# Fitting an antibody to the helices of a mitochondrial translocase subunit

The target is a mitochondrial import inner membrane translocase subunit from flowering plants (Mesangiospermae), or possibly one domain of it. The site spans two helical stretches, where hydrophobic side chains lie among charged and polar ones.

Target sequence: MATRDVDDSPELRRLLEQEKEQLMAKQMVSKLTSVCWDKCITSTPGSKLSPGETACLSNCSRRFLDMSTILTKRFKMQ

Starting antibody Fv: VH: QVQLVQSGAEVKKPGSSVKVSCKASGGTFSFNIYHWVRQAPGQGLEWIGRIIPALGIINYNQKFKGRATITADKSTSTAYMELSSLRSEDTAVYYCARASYPNPNLFQYWGQGTLVTVSS VL: QIQLTQSPSSLSASVGDRVTITCSASSSVLVIGWYQQKPGKAPKAWIYYDDNLESGVPSRFSGSGSGTDYTLTISSLQPEDFATYYCQQSYFSVVTFGGGTKVEIK

Every structure here is a prediction, and every effect on binding is computed from those models rather than measured. Each design makes one or more swaps in the template, meaning the best design so far. Antibody residues are labelled heavy or light, and all others belong to the target. Numbering runs sequentially along each chain.

## CDR-H2 and the light-chain loops

The first design is heavy I57L + light N52K. Heavy Ile57, in CDR-H2, rests against the target's Leu57 and Ser61, while light Asn52, in CDR-L2, has no consistent partner. Predicted affinity decreases. The complex cannot be modelled reliably, and either swap could be responsible.

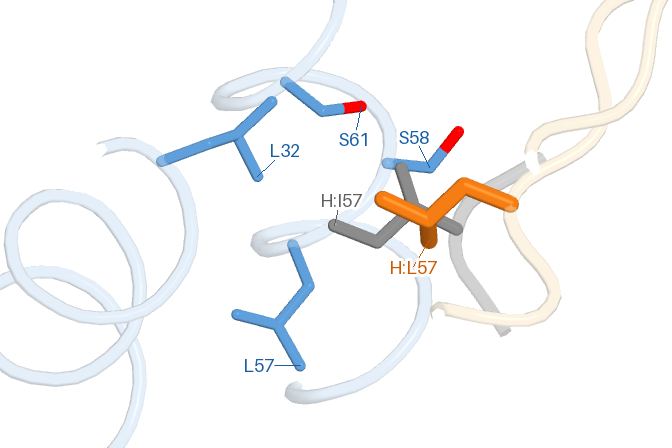
Heavy I57L near target Leu32, Leu57, Ser58 and Ser61, with the old side chain gray, the new one orange and target residues blue. The close-ups each come from a single predicted structure, whose polar contacts are dashed; a bond that most other predictions lack is treated as absent in the text.

Heavy A54V enlarges a CDR-H2 alanine that touches Val29. This design is predicted to bind worse and has no dependable placement. A branched side chain may be hard to accommodate as this template sits on the helix.

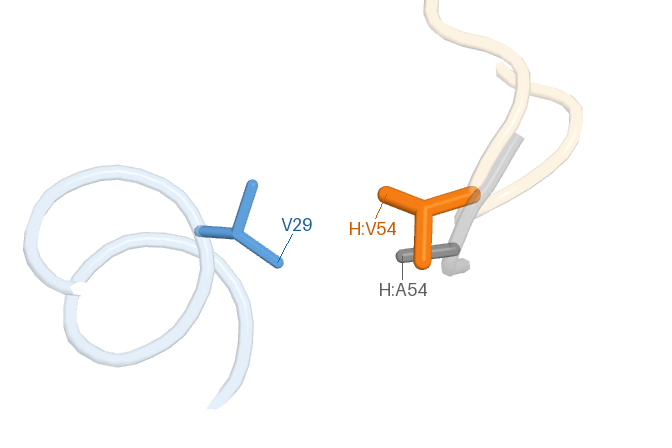
Heavy A54V beside target Val29.

Light V94I lengthens a CDR-L3 residue with no regular target contact. Predicted affinity is about the same, so the template stays. The isoleucine finds no partner either, while Asp66 gains packing from light Leu30 and loses a hydrogen bond from light Ser93.

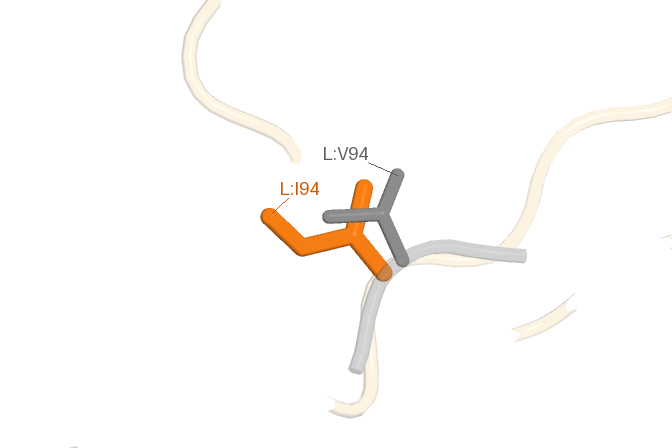
Light V94I, with no target residue near enough to draw.

Back in CDR-H2, heavy I52T replaces an isoleucine lying against Met28. The design underperforms in silico. Its binding geometry is uncertain, but a smaller, polar threonine is plausibly a poor neighbor for methionine.

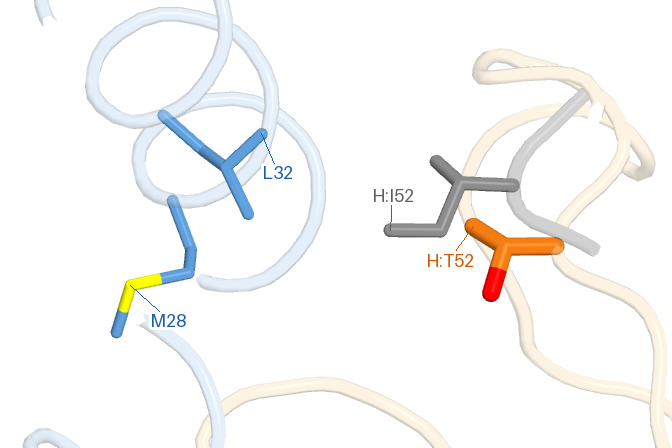
Heavy I52T with target Met28 and Leu32.

Light D50Q changes the CDR-L2 aspartate that forms a salt bridge with Lys73. The result is a poorer predicted binder, with no trustworthy model of the complex. Glutamine can hydrogen-bond but is neutral, so the missing charge is the likely cause.

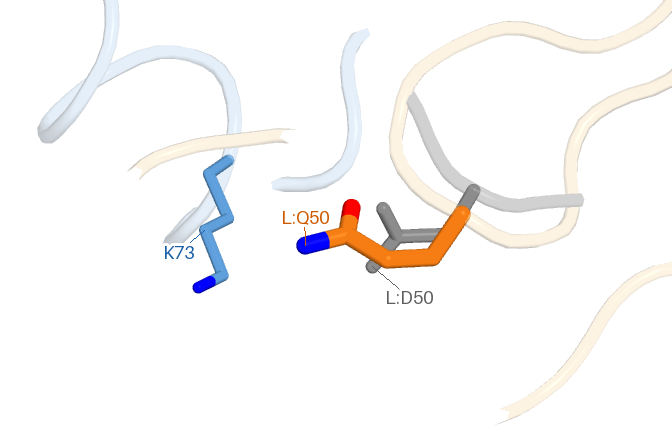
Light D50Q next to target Lys73.

## CDR-H3 and CDR-L1

Heavy Y109R puts arginine in place of a CDR-H3 tyrosine that grazes Glu21. It performs much like the template in silico and is not kept. Despite their opposite charges, the arginine makes no lasting contact with Glu21.

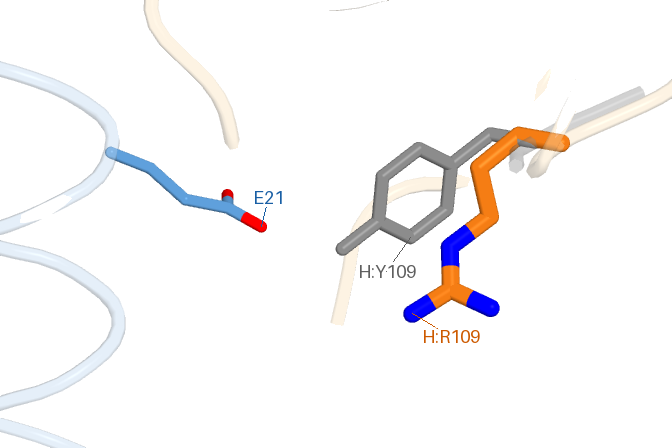
Heavy Y109R and target Glu21.

Light L30A trims a CDR-L1 leucine whose side chain meets Ile70 and whose backbone hydrogen-bonds to Lys73. Predicted affinity decreases, and no clear binding mode emerges. Alanine offers the same backbone groups, which points to lost hydrophobic packing.

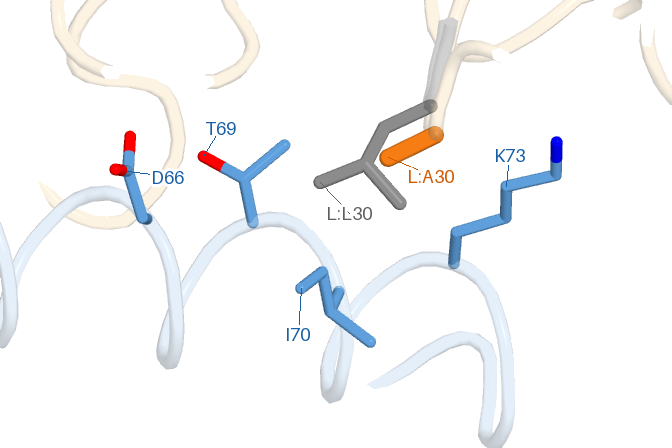
Light L30A among target Asp66, Thr69, Ile70 and Lys73.

Heavy Y101F + light V31F alters both loops. Heavy Tyr101 nestles against Met24, Met28, Phe64 and Ser68, and light Val31 against Thr69 and Lys73. The pair is predicted to bind worse. Without a reliable structure, the missing hydroxyl on the heavy chain and the added bulk on the light chain both remain possible causes.

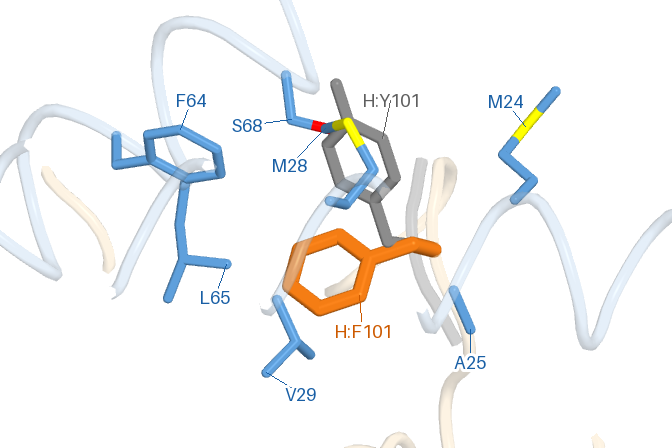
Heavy Y101F with target residues including Met24, Met28, Phe64 and Ser68.

In heavy P104Y + light L30W, aromatics replace a CDR-H3 proline touching Leu65 and the leucine on Ile70. This design underperforms in silico and cannot be placed with confidence. Either large ring might crowd the helix, and losing proline could also reshape CDR-H3.

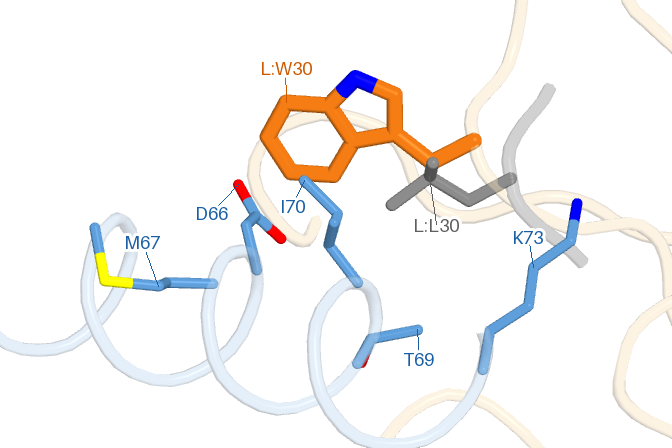
Light L30W near target Asp66, Thr69, Ile70 and Lys73.

## CDR-H1 and the Lys73 patch

Heavy F31I exchanges the CDR-H1 phenylalanine that covers Ala25 and Val29. It is a poorer predicted binder, and its contacts are unresolved. Isoleucine is also hydrophobic, so the ring's reach or flat shape probably matters.

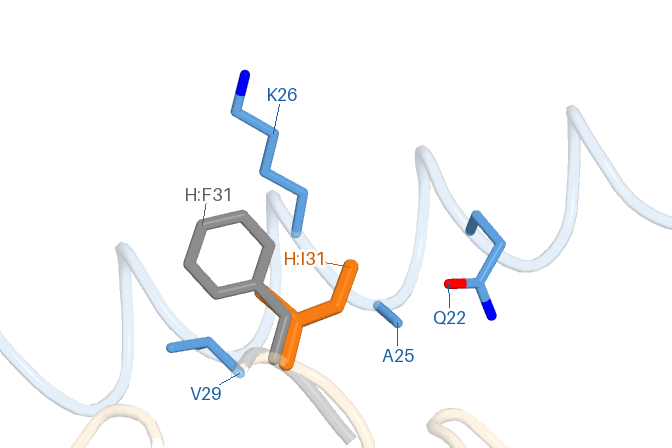
Heavy F31I facing target Gln22, Ala25, Lys26 and Val29.

Light V31D + Y49Q changes the valine on Thr69 and Lys73, along with a CDR-L2 tyrosine lying against Thr72 and Lys73. Predicted affinity decreases, leaving no convincing arrangement of the complex. An extra acid near lysine may not repay the loss of nonpolar surface, though the two swaps cannot be separated.

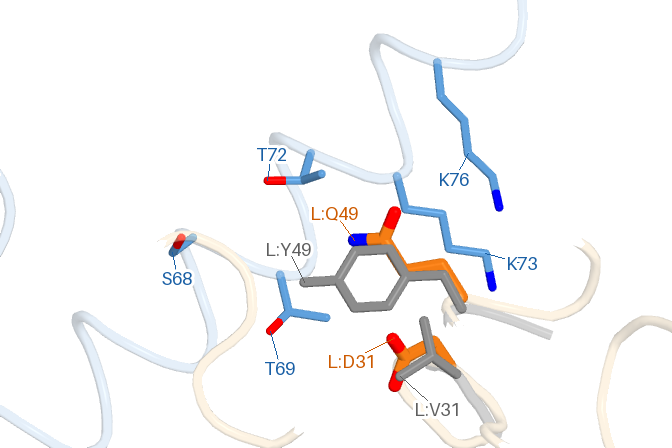
Light V31D + Y49Q around target Thr69, Thr72 and Lys73.

Heavy T28Q extends a CDR-H1 threonine that has no persistent contact. Predicted binding is essentially unchanged, and the swap is dropped. The glutamine only brushes Gln22 and Lys26, while heavy Pro102 loses its backbone hydrogen bond to Ser68.

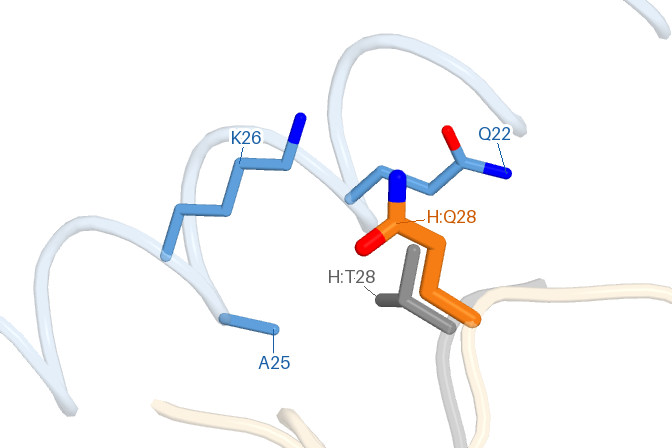
Heavy T28Q near target Gln22, Ala25 and Lys26.

## CDR-H2 and CDR-H3

Heavy R50N shortens a CDR-H2 arginine in marginal contact with Arg62 and Leu65. Predicted affinity holds roughly level, and the template stands. The asparagine has no regular partner. Heavy Asn59 gains packing on Arg62 and light Leu30 on Asp66, perhaps offsetting lost hydrogen bonds to Ser58 and the lost contact between heavy Leu55 and Trp37.

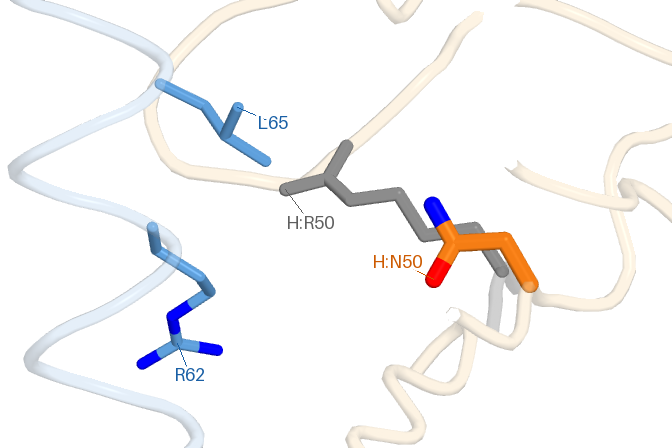
Heavy R50N with target Arg62 and Leu65.

Heavy A54V + Y101I changes the alanine on Val29 together with the tyrosine on Met24, Met28, Phe64 and Ser68. The design outperforms the template in silico and takes its place.

Heavy Val54 still touches Val29, and heavy Ile101 sits on Ala25 and Met28. Heavy Thr28 gains a hydrogen bond to Gln22, as does heavy Ser100 to Glu21. Meanwhile, heavy Ile33 and heavy Ile52 leave Met28, and heavy Leu55 leaves Trp37. Since heavy A54V alone was unfavorable, heavy Y101I accounts for the reversal, perhaps by letting the heavy chain settle differently on the helix. Whether the valine now helps is unknown.

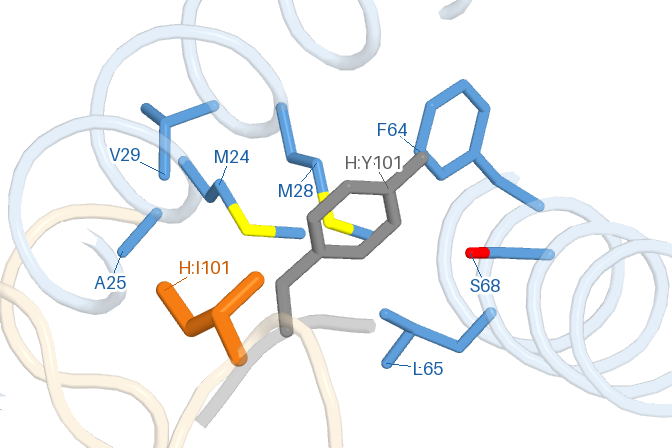
Heavy Y101I with target residues including Met24, Ala25, Met28 and Phe64.

## The Glu21 edge and the Ser58 to Lys73 helix

Next comes heavy N103S + light L30G. Heavy Asn103, in CDR-H3, skims Glu21, while light Leu30 now lies against Asp66 and Ile70 and keeps its backbone bond to Lys73. The design is predicted to bind worse.

The serine has no stable contact, and the glycine retains only the backbone bond. New contacts from light Asp50, light Tyr91 and light Ser93 apparently do not compensate. Lost leucine packing would agree with light L30A, although the heavy swap may contribute.

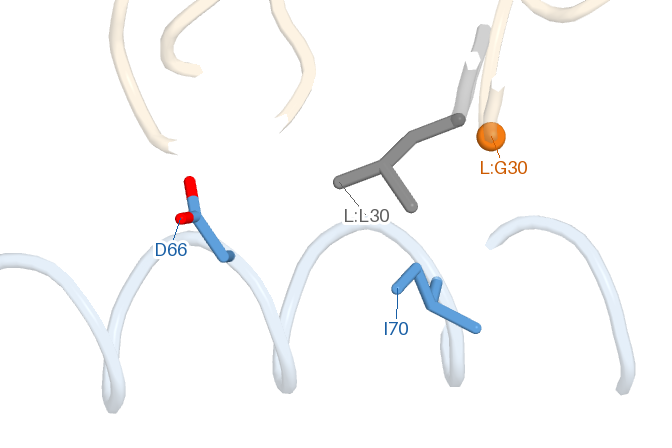
Light L30G beside target Asp66 and Ile70.

Light V94I returns on the current template, where the valine again lacks a regular partner. Predicted affinity increases, and the swap is carried forward. The isoleucine just reaches Arg62, while nearby light Phe92 gains a backbone hydrogen bond to Arg62 and packing against Arg63. The benefit seems indirect and, given the earlier neutral result, dependent on the heavy-chain swaps.

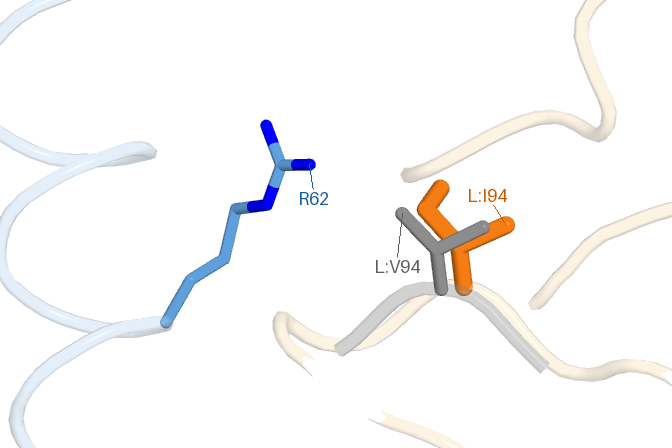
Light V94I next to target Arg62.

Heavy I57L now appears alone, replacing an isoleucine that only grazes the target's Leu57, Ser58 and Ser61. This is a better predicted binder and becomes the template.

The leucine settles against Ser58. Elsewhere, heavy Phe31 picks up Ala25, heavy Asn32 hydrogen-bonds to Gln22 and light Val31 regains Lys73, while light Leu30 loses Thr69. Leucine's different branching may suit this arrangement. The first design's result could therefore reflect either light N52K or the older template.

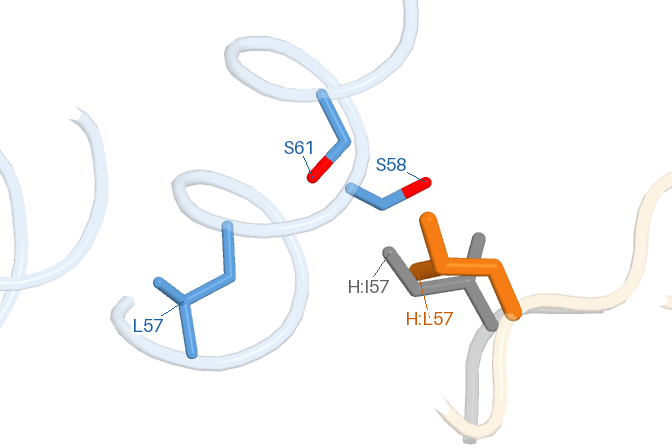
Heavy I57L alongside target Leu57, Ser58 and Ser61.

Heavy P104V + light F92W changes a proline at the edge of Thr69 and a CDR-L3 phenylalanine. Light Phe92 contacts the target's Asn59, Arg62 and Arg63, and its backbone hydrogen-bonds to Arg62 and Asp66. Predicted affinity decreases sharply, and no credible complex is obtained. Tryptophan may be too large here, or CDR-H3 may need its proline, which was never swapped alone.

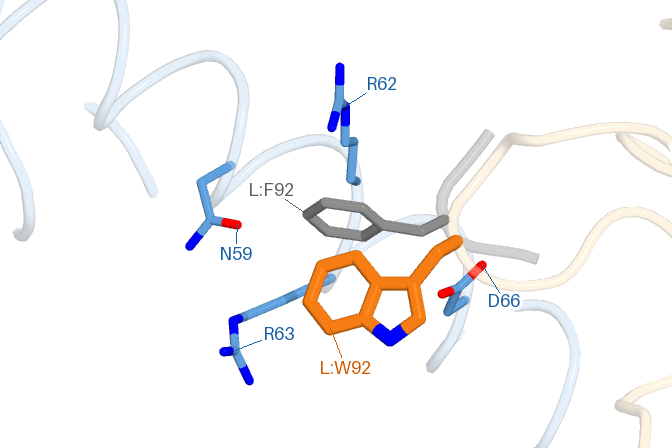
Light F92W among target Asn59, Arg62, Arg63 and Asp66.

## The whole interface

The best design carries heavy A54V + I57L + Y101I and light V94I. It is predicted to bind far better than the start, and its interface is modelled with confidence.

Final sequence: VH: QVQLVQSGAEVKKPGSSVKVSCKASGGTFSFNIYHWVRQAPGQGLEWIGRIIPVLGLINYNQKFKGRATITADKSTSTAYMELSSLRSEDTAVYYCARASIPNPNLFQYWGQGTLVTVSS VL: QIQLTQSPSSLSASVGDRVTITCSASSSVLVIGWYQQKPGKAPKAWIYYDDNLESGVPSRFSGSGSGTDYTLTISSLQPEDFATYYCQQSYFSIVTFGGGTKVEIK

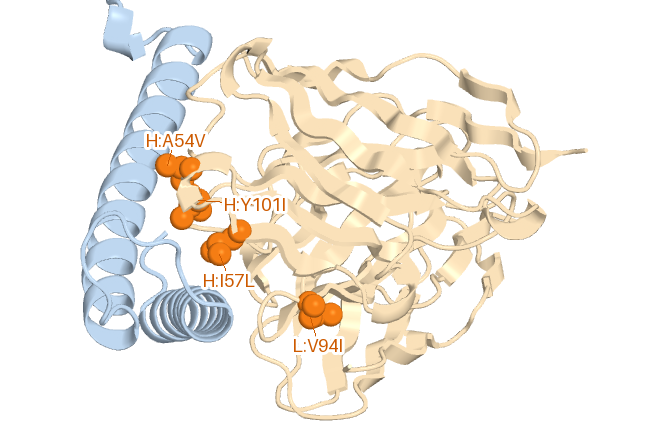
The final complex, with the target pale blue, the binder pale orange and side chains that differ from the start as orange spheres.

On the helix bearing Ala25, Met28 and Val29, the predictions favor hydrophobic side chains of particular shapes: an aromatic at heavy 31 and isoleucine at heavy 101, accompanied by heavy Val54, heavy Leu55 and heavy Pro102. Small polar residues at heavy 32, 100 and 103 supply hydrogen bonds to Gln22 and Glu21.

On the other helix, they favor leucine at light 30 against Ile70 and an acid at light 50 for Lys73, flanked by light Val31 and light Tyr49. Light Phe92 covers the region around Arg62. Once heavy A54V + Y101I is present, isoleucine at light 94 and then leucine at heavy 57 raise predicted affinity further, so a swap's value can depend on its template.

The predictions argue against shrinking light Leu30, neutralizing light Asp50, removing the ring of heavy Phe31 or making heavy Ile52 polar. With less certainty, because the swaps came in pairs, they also discourage bulkier aromatics at light 30, 31 and 92, polar replacements at light 31 and 49, and the loss of heavy Pro104.